# Side-chain changes in a minibinder against phosphopantetheine adenylyltransferase

Target sequence: MIAIYPGSFDPITLGHLDIIERGSGLFEQIIVAVLCNPSKQPLFSVEKRLEQIRHCTQHLTNVTVDSFNGLTVDYAKQKQATVLLRGLRVLSDFEKELQMAHTNQTLWDGVETVFLATAKEYSFLSSSIVKEIAKFGGSVDHLVPPSILADICSSYPSP

Starting binder, 64 residues: RNSDNYEIEMRFENLGGFEYLEVKAFPKGEPEPAALLIFDASGVKSREEAEEFADKLIDRWINR

Co-folded model of the target and the binder:
Amino acid sequence: MIAIYPGSFDPITLGHLDIIERGSGLFEQIIVAVLCNPSKQPLFSVEKRLEQIRHCTQHLTNVTVDSFNGLTVDYAKQKQATVLLRGLRVLSDFEKELQMAHTNQTLWDGVETVFLATAKEYSFLSSSIVKEIAKFGGSVDHLVPPSILADICSSYPSP
Amino acid sequence: RNSDNYEIEMRFENLGGFEYLEVKAFPKGEPEPAALLIFDASGVKSREEAEEFADKLIDRWINR
Repeated sequence: MIAIYPGSFDPITLGHLDIIERGSGLFEQIIVAVLCNPSKQPLFSVEKRLEQIRHCTQHLTNVTVDSFNGLTVDYAKQKQATVLLRGLRVLSDFEKELQMAHTNQTLWDGVETVFLATAKEYSFLSSSIVKEIAKFGGSVDHLVPPSILADICSSYPSP
Repeated sequence: RNSDNYEIEMRFENLGGFEYLEVKAFPKGEPEPAALLIFDASGVKSREEAEEFADKLIDRWINR
């Protein structure tokens, strides 16, 4: 089974990496798919996000990284990936996530959505929290892969 | 359902009119699950198909 793990990954967090690592044991292949979302102002370019994710997942031989536009289910069909992988945090709207999973299956009945609950220590972690902490000069080295810490610091130069 | 190192619990649940399959893998003797997987079961797939899918994933995870 090939799984799509879609998200903005702006930036990738240790919560995302945990899901990728756990998913690499469940599926034959994972495609970490960066969604090009024109309604958001990204911290990092798509190219930079792809580089960041590839670097912190290079130890996983069955993980690849790509970007896409449009509906996730259409991308999954194009890649012949029958699984959409999602992480659930404490702040996730699970009812809305189930509704989206059902909707995607009506668009393509070959797709299944698999949710992984995030590890307890990352249950409140999001890219938005990372950006907020860094913006105000806080340390994020315990929240992101070490390889991207310099990228984050460059984006929020301390005084 | 069970292995040497894990107890597997599967349960169908409903939230907001959407049915899902909840799968917990407990290390034997532990009160907290080591894995929590959730599958949509309200789509075009039967409950039996959802259980078969979950069994396949869990077997892969336990036996890797």

The target was phosphopantetheine adenylyltransferase, an enzyme of coenzyme A biosynthesis. Nothing was measured at the bench: every structure and every effect on binding was predicted by a model.

The site centered on a target strand containing Val114, Phe115 and Ala117, with which the binder's third strand paired through backbone hydrogen bonds. On one side, the binder's first two strands met a target helix bearing Phe94, Leu98 and His102. On the other, the binder's helix lay against target Met1, Leu26 and Phe27.

Each step altered the working design, meaning the best binder up to that point, and was judged against it. Changed residues always belonged to the binder.

## 1. Leu36 to Asn and Trp61 to Ile

Modeling suggested that Leu36 to Asn with Trp61 to Ile loosened binding relative to the starting design, and neither change was kept. In the binder's third strand, Leu36 had rested against target Ala117 and shared a backbone hydrogen bond with it, while Trp61 in the helix had covered target Leu26.

The variant could not be placed reliably on the target. Both changes removed nonpolar surface, a plausible cost, but their effects could not be separated.

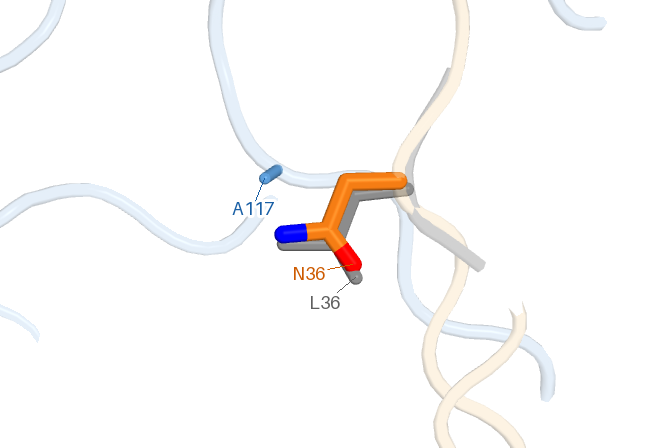
Leu36 to Asn near target Ala117, overlaid on the earlier pose, with the old side chain gray, the new one orange and the target blue. These views use one predicted model apiece and draw its polar contacts as dashes; a bond that most other predictions lack is treated as absent in the text.

## 2. Lys45 to Glu and Phe53 to Met

With Lys45 to Glu and Phe53 to Met, the binder was predicted to bind less avidly, so the starting design stayed. Loop residue Lys45 had lain against target Glu112, and Phe53 had reached from the binder's helix to target Met1, Val83, Glu112 and Val114.

No dependable pose emerged. The new carboxylate may have repelled target Glu112, or flexible methionine may have filled the ring's space poorly.

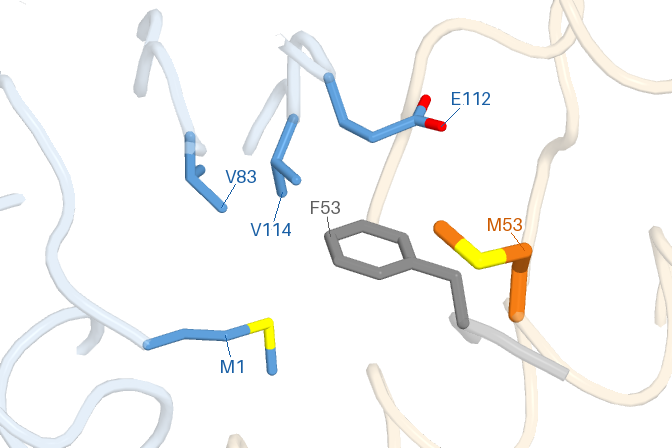
Phe53 to Met, overlaid on the earlier pose, among target Met1, Val83, Glu112 and Val114.

## 3. Phe18 to Tyr

The Phe18 to Tyr variant was likely, by prediction, to bind about as well as the working design, and it was not adopted. From the binder's second strand, either ring touched target Leu98, Gln99 and His102. The shared aromatic ring apparently did the packing, with the hydroxyl adding little.

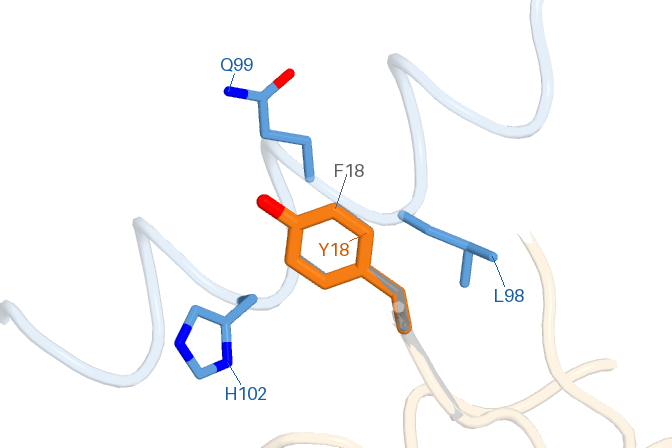
Phe18 to Tyr beside target Leu98, Gln99 and His102.

## 4. Leu15 to Ile

The Leu15 to Ile mutant was expected to bind much as the working design did, and leucine stayed. In the binder's first strand, Leu15 had contacted target Phe94, Glu95 and Leu98. Isoleucine, equal in size but branched nearer the backbone, kept the first two contacts and gave up the third at no evident cost.

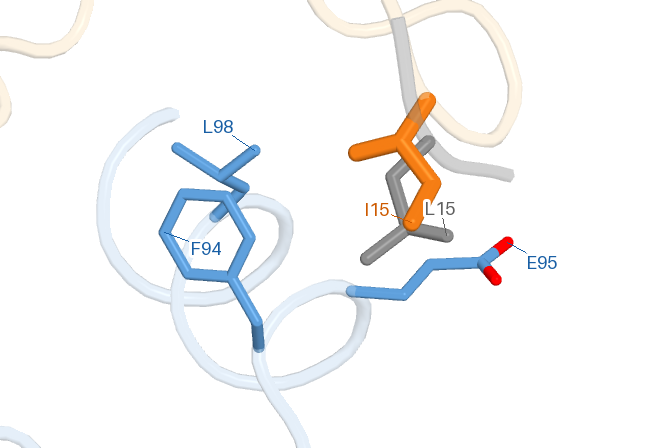
Leu15 to Ile with target Phe94, Glu95 and Leu98.

## 5. Leu15 to Ala and Ile38 to Lys

When the binder carried Leu15 to Ala and Ile38 to Lys, its predicted affinity fell steeply, and the pair was dropped. Leu15 had leaned on the target helix. Ile38, in the binder's third strand, had touched target Phe94 and Phe115 and paired with the latter's backbone.

Alanine offered much less packing surface, and lysine brought a charge near aromatic rings. With no trustworthy pose and two simultaneous changes, however, neither could be blamed individually.

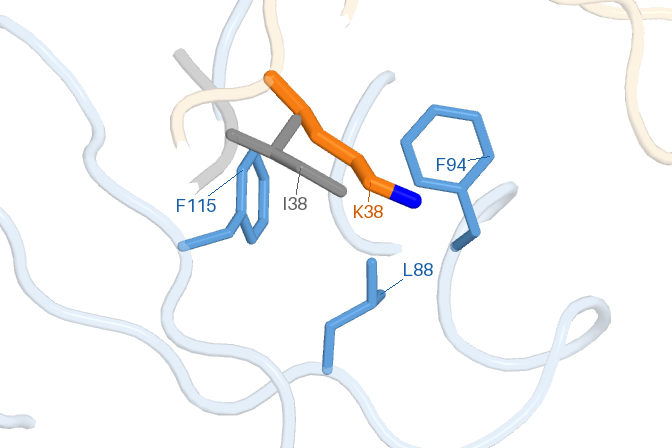
Ile38 to Lys near target Leu88, Phe94 and Phe115.

## 6. Asp40 to Leu

The modeled complex suggested that Asp40 to Leu greatly tightened binding, and this variant became the working design. The aspartate, in the binder's third strand, had sat against target Ala101, whereas leucine met target Val114. Burying a carboxylate among nonpolar groups strips away its water without compensation, so a hydrocarbon probably suited this spot much better.

Nearby, binder Leu36, Ile38 and Phe39 gained contacts with target Leu26, Leu116 and Leu88, respectively. Binder Leu36 lost its packing and hydrogen bond with target Ala117, and binder Leu37 left target Leu26.

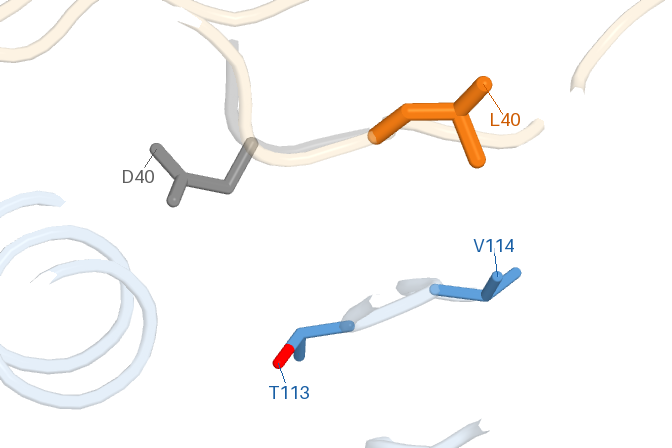
Asp40 to Leu near target Thr113 and Val114, with the old binder overlaid on the new pose.

## 7. Glu19 to Arg

With Glu19 to Arg, the binder was predicted to bind about as before, and the change was set aside. This second-strand position hydrogen-bonded to target His102 through its backbone in both versions, which may explain why reversing the charge mattered so little. Binder Lys45 lost a hydrogen bond to the backbone of target Asp109 without apparent penalty.

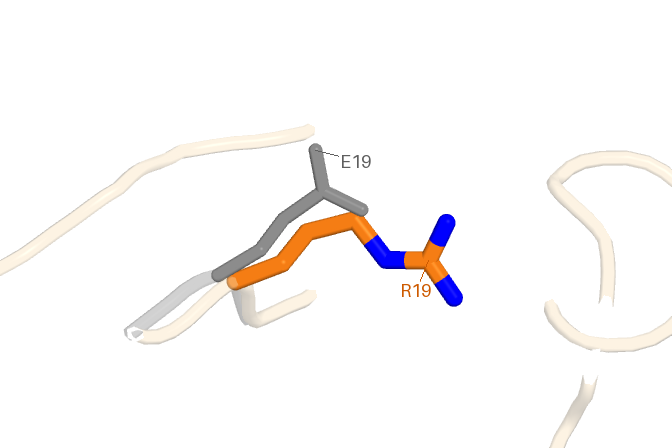
Glu19 to Arg, with no target residue near enough to draw.

## 8. Trp61 to Tyr

The Trp61 to Tyr variant was likely, according to the model, to bind less avidly than the working design, so tryptophan remained. Both residues reached from the binder's helix to target Leu26, and the contacts alone did not explain the loss. The larger indole may simply have covered that leucine more fully.

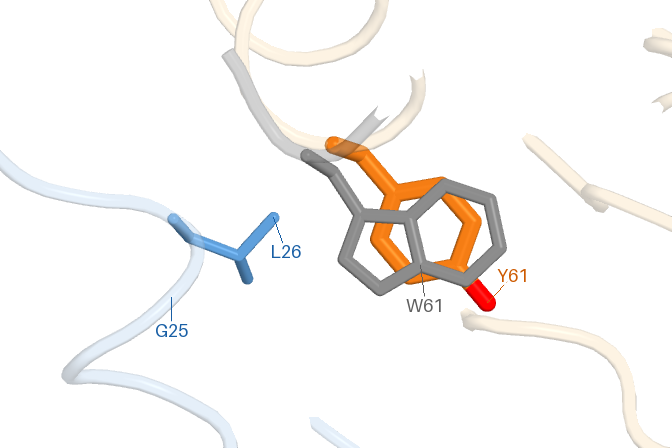
Trp61 to Tyr beside target Gly25 and Leu26.

## 9. Glu19 to Asp and Ala41 to Leu

The mutant combining Glu19 to Asp and Ala41 to Leu was expected to bind less avidly, and it was discarded. Binder position 19 lost its backbone hydrogen bond to target His102. Loop residue Ala41 had paired with the backbone of target Thr113, but leucine there only grazed target Glu112.

The binder shifted, reversing the neighboring gains and losses of step 6. The bulkier leucine may have displaced the loop, although the aspartate could also have contributed.

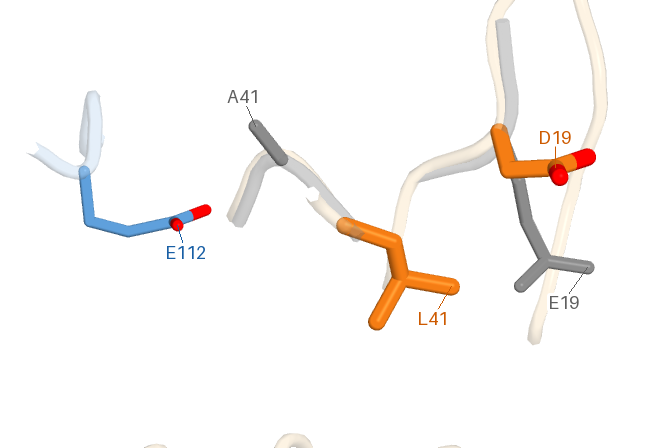
Ala41 to Leu and Glu19 to Asp with target Glu112, the old binder overlaid on the new pose.

## 10. Phe18 to Tyr and Val44 to Phe

When the binder carried Phe18 to Tyr and Val44 to Phe, its computed affinity rose, and both changes entered the working design. Tyr18 retained the contacts with target Leu98, Gln99 and His102. In the binder's loop, Val44 had touched target Gln105, while phenylalanine lay against target Glu112.

The pose moved. Binder Leu37 regained target Leu26, and binder Ile38 gained packing with target Phe94 and a backbone bond to target Phe115, while the three neighboring contacts acquired in step 6 disappeared. Tyrosine's neutrality in step 3 pointed toward the larger side chain at position 44, but that comparison came from a different background.

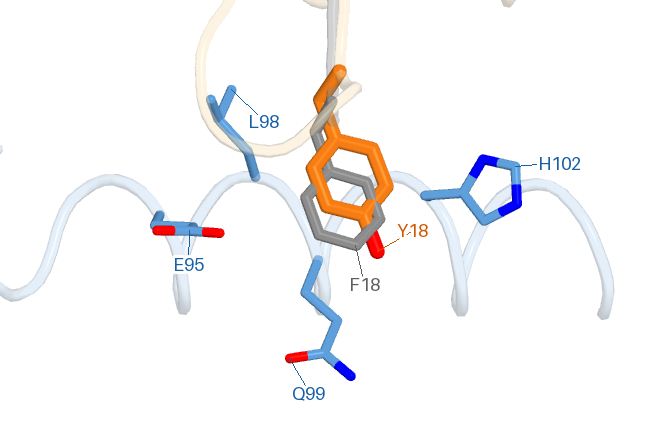
Phe18 to Tyr among target Glu95, Leu98, Gln99 and His102.

## 11. Ala35 to Val and Ile38 to Lys

The modeled complex indicated that Ala35 to Val with Ile38 to Lys tightened binding, and both third-strand changes were carried forward. Alanine had made no lasting contact, whereas valine reached target Leu26. Lysine kept the packing with target Phe94 and the backbone bond to target Phe115, but traded side-chain contact with the latter for target Leu88.

Binder Ala34 gained a backbone hydrogen bond to target Arg22, binder Trp61 also met that arginine, and binder Leu36 paired again with target Ala117. Neither change could take sole credit. Lysine's long hydrocarbon stem evidently could pack here, so the result of step 5 had not ruled it out.

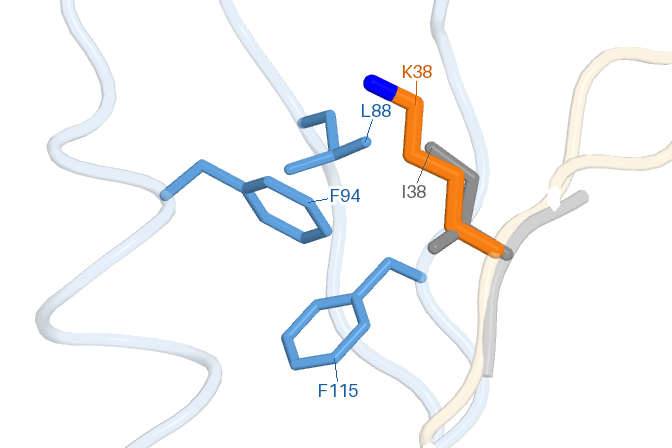
Ile38 to Lys with target Leu88, Phe94 and Phe115.

## 12. Ser3 to Thr and Lys56 to Ser

With Ser3 to Thr and Lys56 to Ser, the binder was expected to bind much as before, and neither was retained. Loop position 3 had no persistent target contact, and helix position 56 only brushed target Met1 in either form. Both were probably too peripheral to matter. Binder Arg60 gained contact with target Gly25 and lost its hydrogen bond to the backbone of target Phe27.

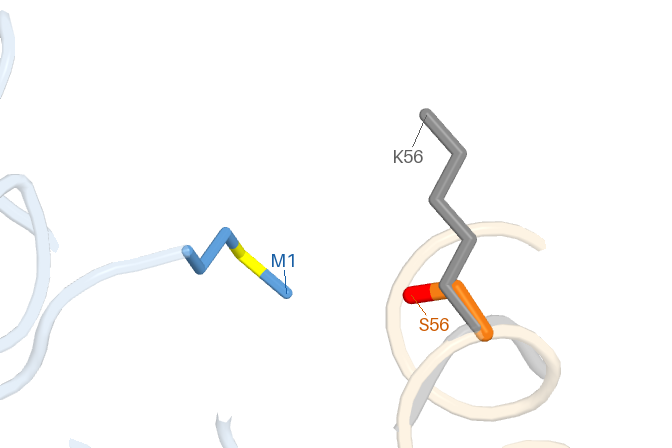
Lys56 to Ser near target Met1.

## 13. Lys38 to Thr and Phe53 to Ile

The variant with Lys38 to Thr and Phe53 to Ile was likely, by prediction, to bind far less avidly, and it was rejected. Threonine preserved the strand pairing and touched target Phe94 and Phe115, but missed target Leu88. In the binder's helix, isoleucine kept target Met1 while losing target Glu112 and Val114.

Binder Leu40 and Trp61 also lost target Leu98 and Arg22, respectively, although binder Leu37 gained target Leu116. Both replacements were shorter, so inadequate reach at either position was a reasonable explanation.

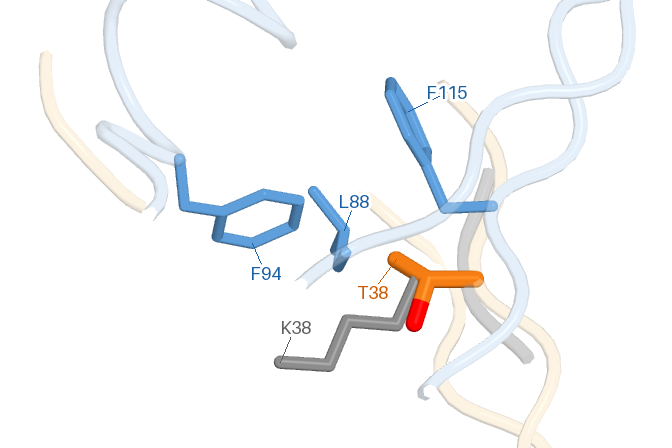
Lys38 to Thr beside target Leu88, Phe94 and Phe115.

## 14. Leu15 to Phe and Leu37 to Lys

The mutant bearing Leu15 to Phe and Leu37 to Lys was expected to bind much less avidly, so both leucines stayed. Leu15 had fitted against target Phe94, Glu95 and Leu98, and Leu37 in the binder's third strand against target Leu26.

The model found no convincing placement. The ring may have crowded the target helix, or the charge may have been unwelcome beside target Leu26.

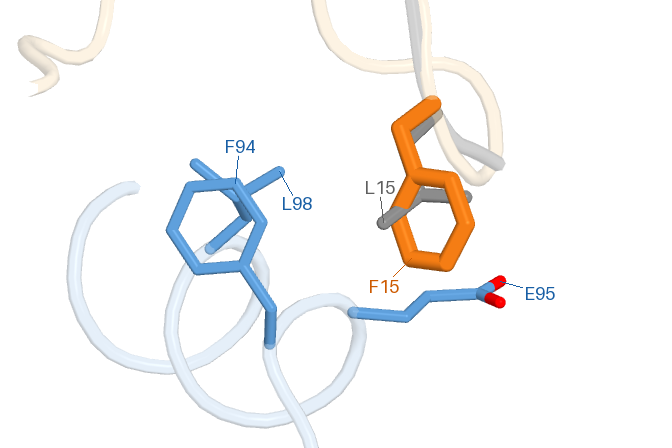
Leu15 to Phe, overlaid on the earlier pose, near target Phe94, Glu95 and Leu98.

## 15. Leu15 to Ile

When the working design took on Leu15 to Ile, its predicted affinity held roughly steady, and leucine was again retained. This time isoleucine touched only target Glu95, losing target Phe94 and Leu98, and binder Arg60 made the same exchange as in step 12. Similar results in two backgrounds suggested that this first-strand position tolerated either aliphatic shape.

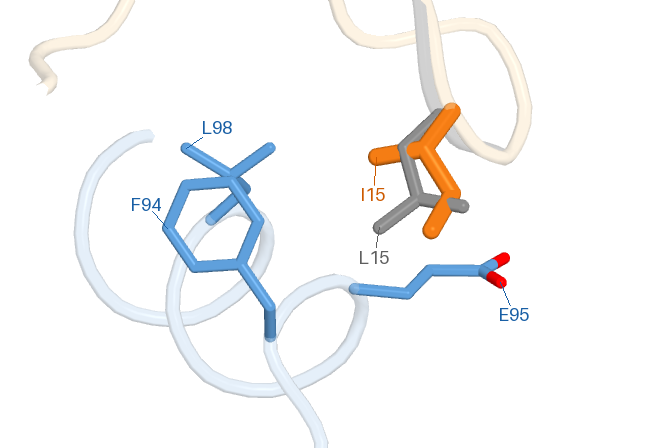
Leu15 to Ile beside target Phe94, Glu95 and Leu98.

## 16. Phe39 to Thr

Modeling suggested that Phe39 to Thr loosened binding severely, and the change was not kept. From the binder's third strand, Phe39 had rested on target Val114, but the variant had no reliable pose. As the sole change, it showed that the position mattered. Small, polar threonine probably left a gap at the interface or gave the binder's own fold less support.

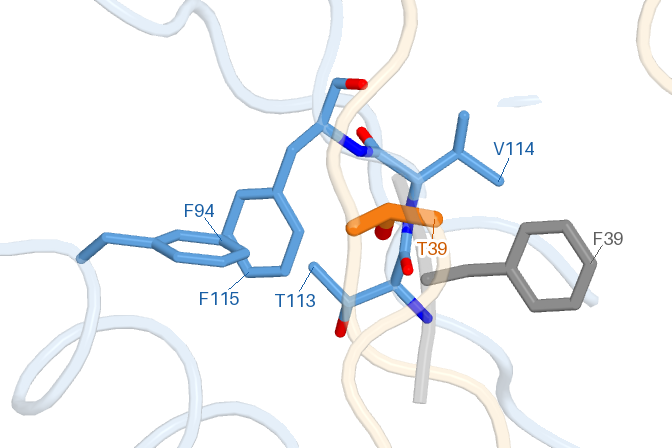
Phe39 to Thr, overlaid on the earlier pose, with target Phe94, Thr113, Val114 and Phe115.

## 17. Lys38 to Met and Phe44 to Ile

With Lys38 to Met and Phe44 to Ile, the binder was predicted to bind less avidly, and the working design stood. Methionine kept lysine's contacts and added packing against target Phe115. In the loop, isoleucine lost target Glu112 and found no stable substitute.

Binder Val35 and Leu40 also parted from target Leu26 and Leu98, respectively. The contacts made the missing ring the likelier cause, though the two changes were not tested apart.

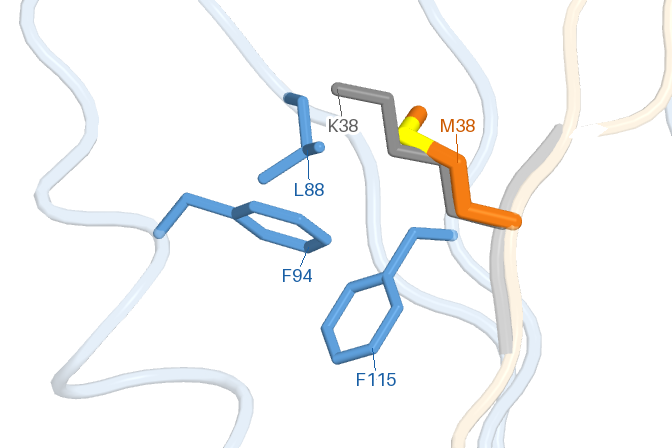
Lys38 to Met among target Leu88, Phe94 and Phe115.

## The final design and what the target favored

The best design was that of step 11, predicted to bind far better than the start and modeled with a confident interface. It carried Phe18 to Tyr, Ala35 to Val, Ile38 to Lys, Asp40 to Leu and Val44 to Phe.

Final sequence: RNSDNYEIEMRFENLGGYEYLEVKAFPKGEPEPAVLLKFLASGFKSREEAEEFADKLIDRWINR

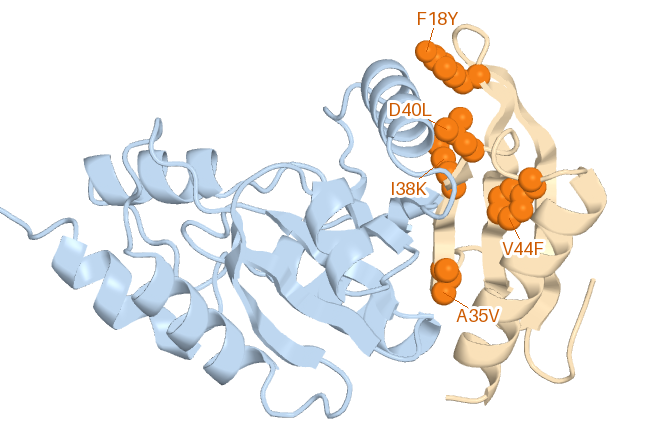
The final complex, with the target pale blue, the binder pale orange and the side chains that differ from the start as orange spheres.

The predictions favored a binder strand paired with the backbone of target Phe115 and Ala117 and surrounded by nonpolar packing. Single changes gave the clearest evidence. Binder position 40 preferred leucine to aspartate, and in the final pose it met target Leu98, Ala101 and His102. Position 39 preferred phenylalanine against target Val114, and position 61 preferred tryptophan over target Leu26.

Paired changes gave less direct support to aliphatic residues at binder positions 35 and 37, aromatic rings at 44 and 53, and a long side chain such as lysine at 38. Facing the target helix, position 15 accepted leucine or isoleucine, and position 18 accepted phenylalanine or tyrosine.

The predictions argued against a carboxylate at binder position 40 and against shrinking the large aromatic residues. More tentatively, they disfavored a polar residue at 36, a charge at 37, added bulk at 41, an acid at 45 near target Glu112, and a large change of size at 15.